The target is an SH3 domain-containing protein from Acinetobacter.

Target sequence: MKLILLFLMLIPVSSIANSEMRLACENLSKIANENSLQYGTKYAFKVQGLKGTRVHFHSAPSKYCVNKNLFIIPNDSVIAYQEFINENQQWFYAKYIDKDGNDHNGWFLQENFKLTGSISTTLTP

Starting minibinder sequence: QRRAADADSGLTEEERFQKIKRQIKDLIRRFRADGYTDVAERKAVIFELLGGYAEDFLERAFDEAYAEL

Predicted starting complex, target first:
Amino acid sequence: MKLILLFLMLIPVSSIANSEMRLACENLSKIANENSLQYGTKYAFKVQGLKGTRVHFHSAPSKYCVNKNLFIIPNDSVIAYQEFINENQQWFYAKYIDKDGNDHNGWFLQENFKLTGSISTTLTP
Amino acid sequence: QRRAADADSGLTEEERFQKIKRQIKDLIRRFRADGYTDVAERKAVIFELLGGYAEDFLERAFDEAYAEL
């Protein structure tokens, strides 16, 4: 009797923690979007690292907001739109275009990339 | 987990071309909105972003996208 009642009152702890983490990442994403330094479209970056390196998308600029199910690899290119400093690290929000022409957007640690393209020329002074 | 480049669609070659052309058009529109008008610089960035495609495929897609804008 007492053991059954104790078992029935247990809520899956991982389910509650996942919901709070999702909310925290959504909140951080809103803060980052509101407070980011805007790049426009002038910067392209390429994933750097050894063969086998995987660079995961993040739903927000935090190591705790990783999308464990989606990654890009060395020499994959992105266009970065904005940056935000969090966790004493520089993050950017970027778009990747896949082999079917679909875009994927997310936050990344900038340190995993090298700058490979910039549009610095303005035609109007 | 999966690599973003490993698409899971059953697109035909023509459907894929039209989607890539749409992405190129969107990029050109965004570059123009940001005041970037140098065609060669924009093309180079686009070709880098789409580096998984053959150059002649990208040349055709870019030329059609540019002409339609």

All structures and binding outcomes described here are computed predictions, with no experimental measurements behind them.

The first variant changes the binder's arginine 30 to tyrosine, in helix 1. In the starting design, which serves as the initial reference, Arg30 lies against the target's Thr41 and Tyr81. The swap is expected to reduce affinity and is dropped. Tyr30 still meets Thr41 but no longer reaches Tyr81, and the binder's Glu48 loses its packing against target Thr116. A rigid ring may fit this spot less well than a flexible chain.

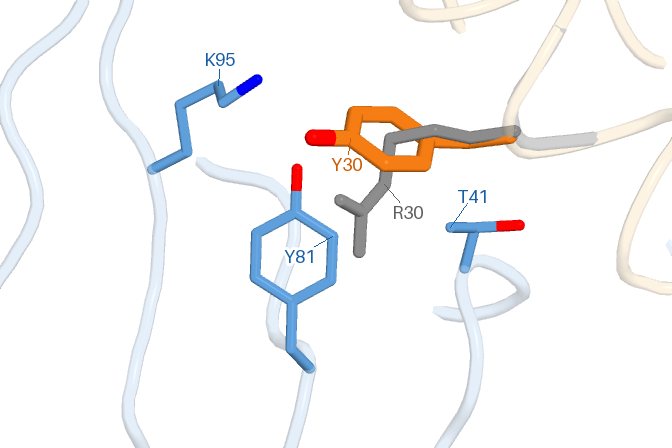
Arginine 30 to tyrosine, with the old side chain in gray, the new one in orange, and the target's Thr41, Tyr81 and Lys95 in blue. Each close-up shows one of several predicted models, with close polar atoms joined by dashes; the text counts only contacts that most of the models share.

In the loop before helix 1, the binder's Leu11 rests on target Asp100. Changing leucine 11 to phenylalanine leaves predicted affinity about the same, so the reference stands. The ring touches the same aspartate, and a charged partner probably offers little reward for extra hydrophobic surface.

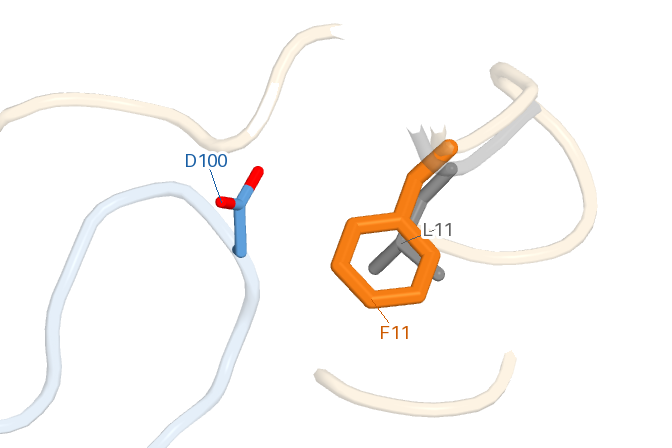
Leucine 11 to phenylalanine, beside the target's Asp100.

Near the binder's N-terminus, the next swap is arginine 2 to serine. Arg2 forms backbone-to-backbone hydrogen bonds with the target's Asn69 and Phe71 and leans on its Leu70. Affinity is expected to hold steady, and the swap is not kept. Ser2 gives up the Leu70 contact but preserves the hydrogen bonds, which suggests that this position works mainly through its backbone.

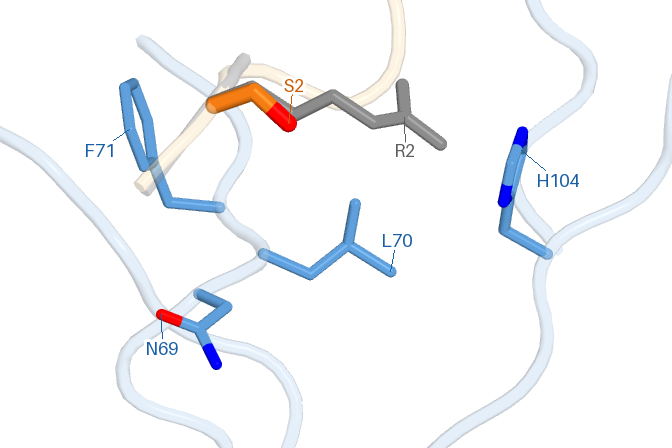
Arginine 2 to serine, with the target's Asn69, Leu70, Phe71 and His104.

In helix 2 of the binder, valine 45 to phenylalanine replaces a residue whose only target partner is Ile119. This is expected to enhance affinity greatly, and the variant becomes the reference. Phe45 retains Ile119 and also reaches the target's Lys42, Tyr43, Ala44, Ile79, Gly117 and Ser118. The likely explanation is that the broad ring covers a patch spanning neighboring strands, burying surface that valine is too short to reach. Smaller changes appear elsewhere, including a hydrogen bond from binder Gln23 to target Asp103.

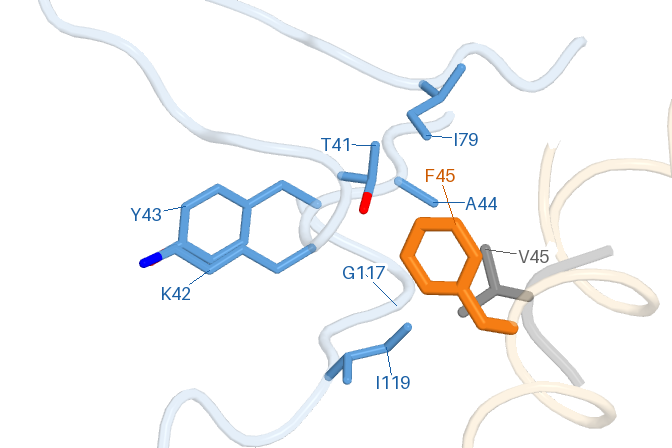
Valine 45 to phenylalanine, among the target's Lys42, Tyr43, Ala44, Ile79, Gly117 and Ile119.

Two binder swaps come together next: alanine 4 to isoleucine and arginine 30 to alanine. Ala4, in the N-terminal loop, sits against the target's Phe57, Leu70, Tyr96 and His104 and pairs its backbone with that of Phe71. Arg30 touches target Thr41 and, in this reference, hydrogen bonds to Tyr81 while lying near the positive charge of Lys95. The pair is expected to enhance affinity, and both swaps join Phe45 in the new reference.

Ile4 keeps the alanine's contacts and adds target Asp98, while Ala30 only grazes Thr41. Fuller packing in a largely aromatic site could help, as could relief of repulsion from Lys95, but this variant cannot separate the two. Removing the charge is apparently not sufficient in itself, since tyrosine at position 30 removes it too.

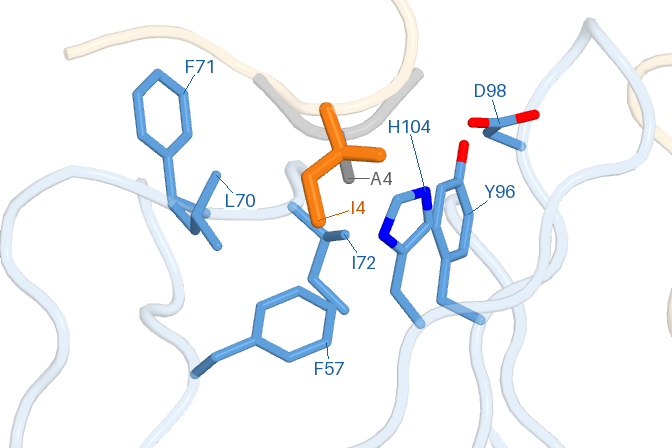
Alanine 4 to isoleucine, with the target's Phe57, Leu70, Phe71, Tyr96, Asp98 and His104.

Another variant returns the binder's isoleucine 4 to alanine and changes phenylalanine 31 to methionine. Ile4 has the contacts just described, and Phe31, in helix 1, touches the target's Thr41 and Ile119. No clear change in affinity is predicted, so the reference keeps Ile4 and Phe31. Ala4 loses target Asp98 and His104, and Met31 loses Thr41, but binder Arg2 regains its contact with target Leu70 and its backbone bond to Phe71. These changes may offset one another. The result hints that Ile4 is not essential, although the accompanying swap leaves that uncertain.

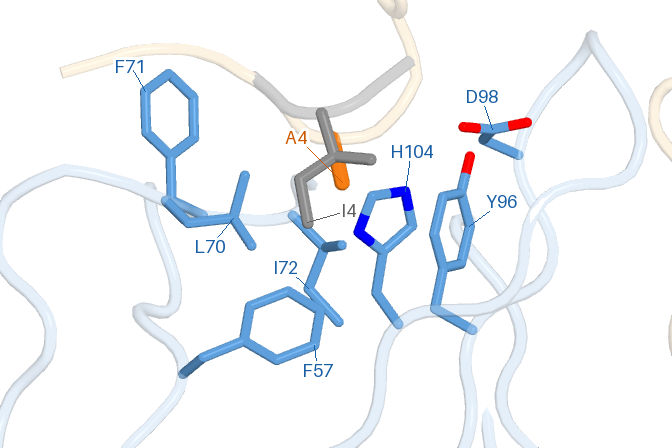
Isoleucine 4 to alanine, with the target's Phe57, Leu70, Phe71, Tyr96, Asp98 and His104.

The binder's phenylalanine 45 to isoleucine alters the residue lying across target Lys42 to Ala44, Ile79, and Gly117 to Ile119. It is expected to reduce affinity, and Phe45 stays. Ile45 holds on to Ala44 and the Gly117 to Ile119 stretch but loses Lys42, Tyr43 and Ile79. Taken with the original valine, this suggests that hydrophobicity alone is insufficient, and that the site favors the reach and flat face of a ring over a compact, branched side chain.

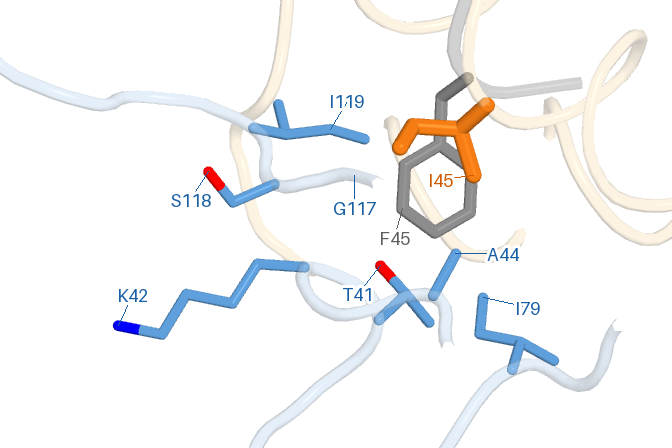
Phenylalanine 45 to isoleucine, among the target's Lys42, Ala44, Ile79, Gly117, Ser118 and Ile119.

Gln23, in the binder's helix 1, contacts the target's Ile97 and Gly101 and hydrogen bonds to the Gly101 backbone. With glutamine 23 to arginine, expected affinity is essentially unchanged, and the reference remains. Arg23 preserves those contacts and adds a salt bridge to target Asp103. Such a bridge may gain little overall, because both charges must shed water and a long side chain must give up mobility.

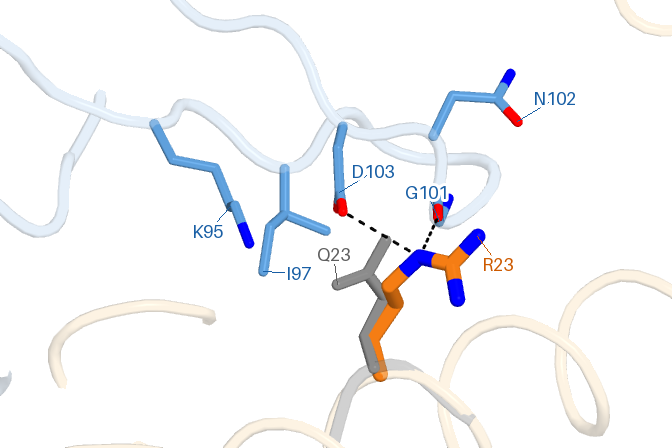
Glutamine 23 to arginine, near the target's Lys95, Ile97, Gly101 and Asp103.

In the loop after the binder's helix 2, the swap is tyrosine 53 to leucine. Tyr53 lies along target Lys99 and hydrogen bonds to the backbone of Asp98 and Lys99. The variant is expected to enhance affinity and takes over as the reference. Leu53 keeps the Lys99 packing, loses the hydrogen bonds and gains no new partner, so the contacts do not explain the result. Possibly leucine suits the hydrocarbon part of the lysine without the cost of pulling a hydroxyl group out of water.

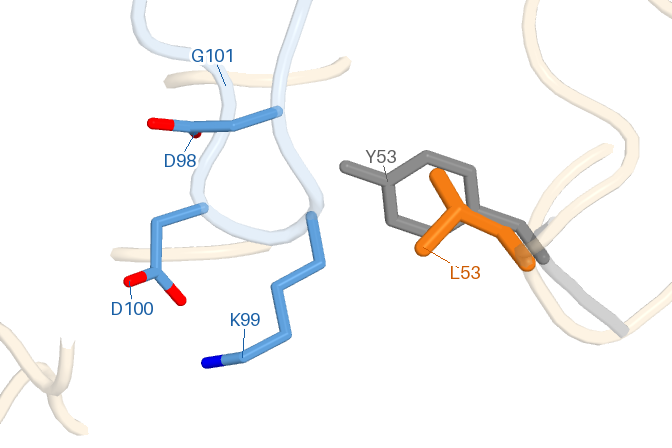
Tyrosine 53 to leucine, beside the target's Asp98, Lys99, Asp100 and Gly101.

Arginine 16 to asparagine changes a helix 1 residue of the binder that forms a salt bridge with target Asp100 while sitting close to the positive Lys99. Predicted affinity stays level, and Arg16 is retained. Asn16 touches Asp100 without either charge interaction, so the lost attraction and the relieved repulsion may roughly cancel. Farther away, the binder picks up contacts with the target's Thr121 and Thr122, to no evident net benefit.

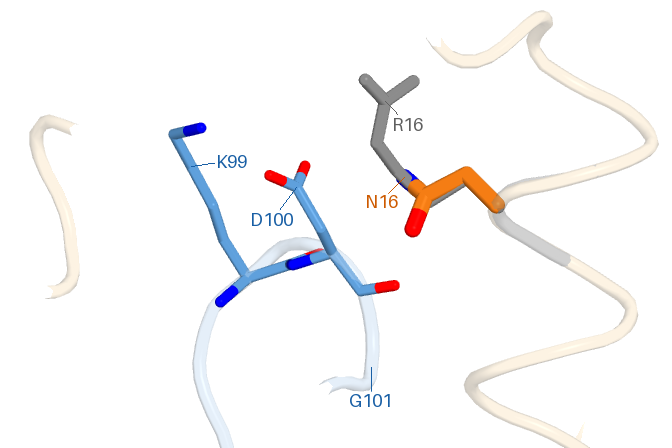
Arginine 16 to asparagine, with the target's Lys99, Asp100 and Gly101.

The binder loop residue resting on target Asp100 changes again, this time as leucine 11 to valine. The swap is expected to be neutral for affinity and is not carried forward. Val11 scarcely reaches the aspartate. Since valine, leucine and phenylalanine fare alike, this contact probably contributes little.

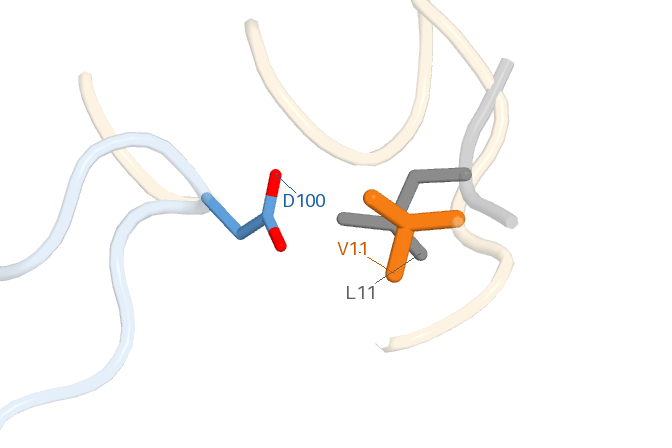
Leucine 11 to valine, beside the target's Asp100.

Between helices 1 and 2, the binder's Tyr36 lies against the target's Lys42 and Ile119. Changing tyrosine 36 to tryptophan makes no appreciable difference to predicted affinity, and the reference keeps tyrosine. Trp36 contacts Ile119 but not Lys42. The larger ring finds no additional partner, and the lysine contact seems dispensable here.

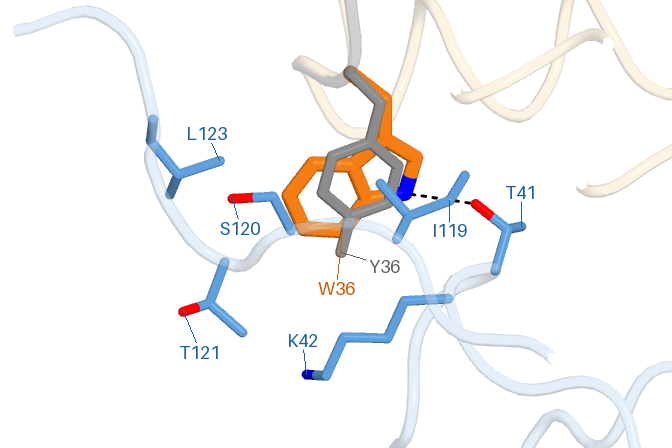
Tyrosine 36 to tryptophan, near the target's Thr41, Lys42, Ile119, Ser120 and Thr121.

The binder's arginine 2 to asparagine affects a residue whose sole link to the target in this reference is a backbone hydrogen bond with Asn69. Affinity is expected to be much the same, so Arg2 stays. Asn2 makes the same bond. As with serine, the side chain appears to matter little when the main chain supplies the interaction.

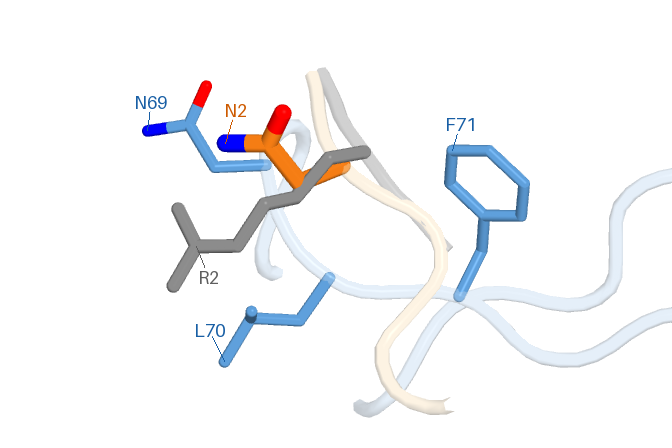
Arginine 2 to asparagine, with the target's Asn69, Leu70 and Phe71.

A further variant combines the binder's isoleucine 4 to leucine with leucine 27 to phenylalanine. In the current reference, Ile4 nestles against target Phe57, Leu70, Tyr96 and His104, while Leu27, in helix 1, only brushes target Ile79 and Ile97. Together the swaps are expected to reduce affinity sharply, and neither is kept.

Leu4 has the same partners as isoleucine, including the backbone bond to target Phe71, and Phe27 now packs against Ile79 and Ile97. However, binder Lys19 loses its packing with target Gly101, as does binder Gln23 with target Asp103. The bulky ring may shift helix 1 out of position, or leucine's different branching may fit poorly at position 4. Neither swap is tested alone, so the cause remains open.

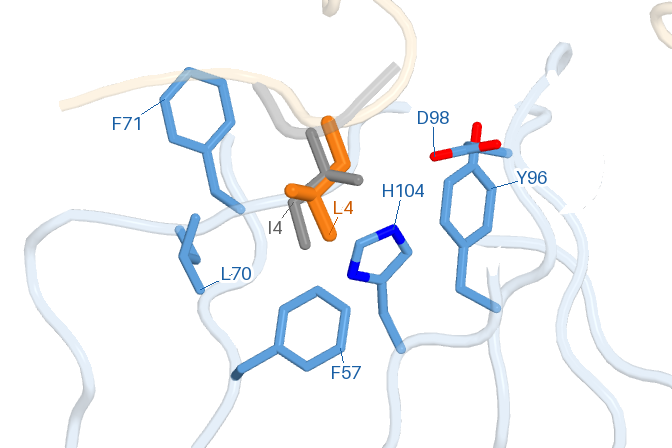
Isoleucine 4 to leucine, with the target's Phe57, Leu70, Phe71, Tyr96 and His104.

Glu48, in the binder's helix 2, forms a salt bridge with target Lys46, hydrogen bonds to Thr116, and bonds through its own backbone to Ser77. Glutamate 48 to histidine is expected to leave affinity about where it is, and the reference is unchanged. His48 packs against Lys46 and Thr116 and keeps the Thr116 hydrogen bond, but the salt bridge and the Ser77 bond are gone. Ring packing may make up for them, which would mean a negative charge is optional here.

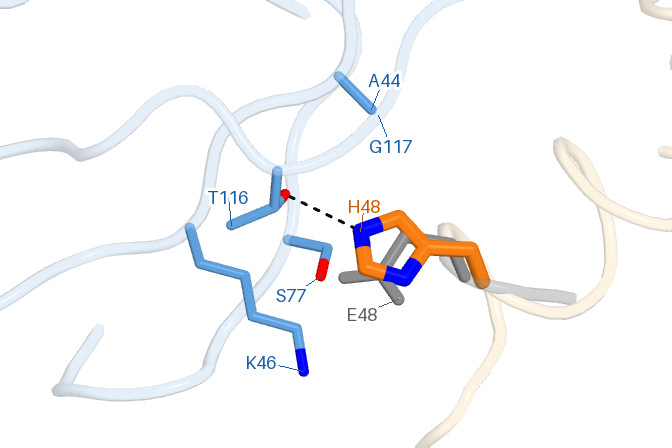
Glutamate 48 to histidine, among the target's Ala44, Lys46, Ser77, Thr116 and Gly117.

The binder's glutamine 23 to glutamate replaces an amide that now touches target Ile97 and hydrogen bonds to both Asp103 and the backbone of Gly101. The prediction is for similar affinity, and Gln23 remains. Glu23 still packs against Ile97 and Gly101, but it loses the hydrogen bonds and puts a negative charge near Asp103. The contacts do not explain why this is tolerated. Together with the arginine variant, it suggests that charge matters little at this position.

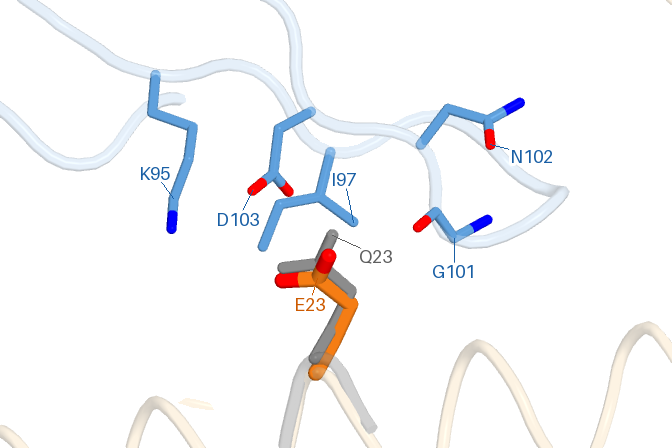
Glutamine 23 to glutamate, near the target's Lys95, Ile97, Gly101 and Asp103.

The best design overall carries alanine 4 to isoleucine, arginine 30 to alanine, valine 45 to phenylalanine and tyrosine 53 to leucine. This combination is expected to enhance affinity greatly over the starting design, and its interface is modelled with confidence.

Final minibinder sequence: QRRIADADSGLTEEERFQKIKRQIKDLIRAFRADGYTDVAERKAFIFELLGGLAEDFLERAFDEAYAEL

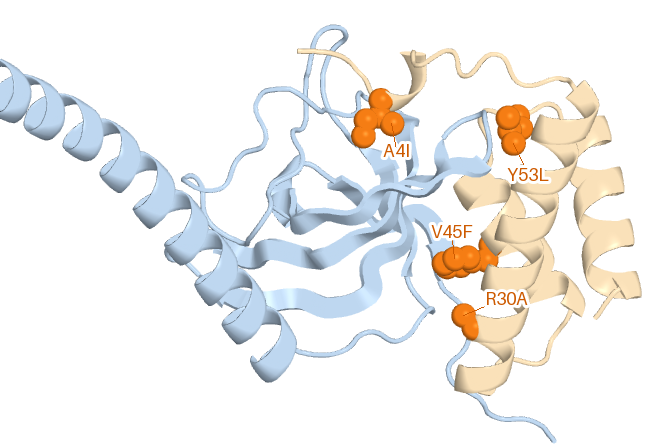
The whole final complex, with the target in pale blue, the binder in pale orange, and side chains that differ from the start as orange spheres.

Above all, the predictions favor a large aromatic side chain at binder position 45, where phenylalanine covers target Lys42 to Ala44, Ile79 and Gly117 to Ile119. Nearby, binder Leu49 packs against target Ser77 to Ile79 and binder Leu50 against target Ile97, though neither is varied. At binder position 53, leucine is favored over tyrosine beside target Lys99, despite the lost hydrogen bonds.

The binder's N-terminal loop provides another modelled anchor, pairing its backbone with target Asn69 and Phe71 and placing a nonpolar residue 4 among Phe57, Leu70, Tyr96 and His104. Isoleucine there and a small alanine at binder position 30 are favored as a pair. Binder positions 2, 11, 16, 23, 36 and 48 tolerate the alternatives tried, and adding or removing a salt bridge at 16, 23 or 48 makes little predicted difference. The predictions argue against valine or isoleucine at 45, tyrosine at 30, and leucine at 4 combined with phenylalanine at 27.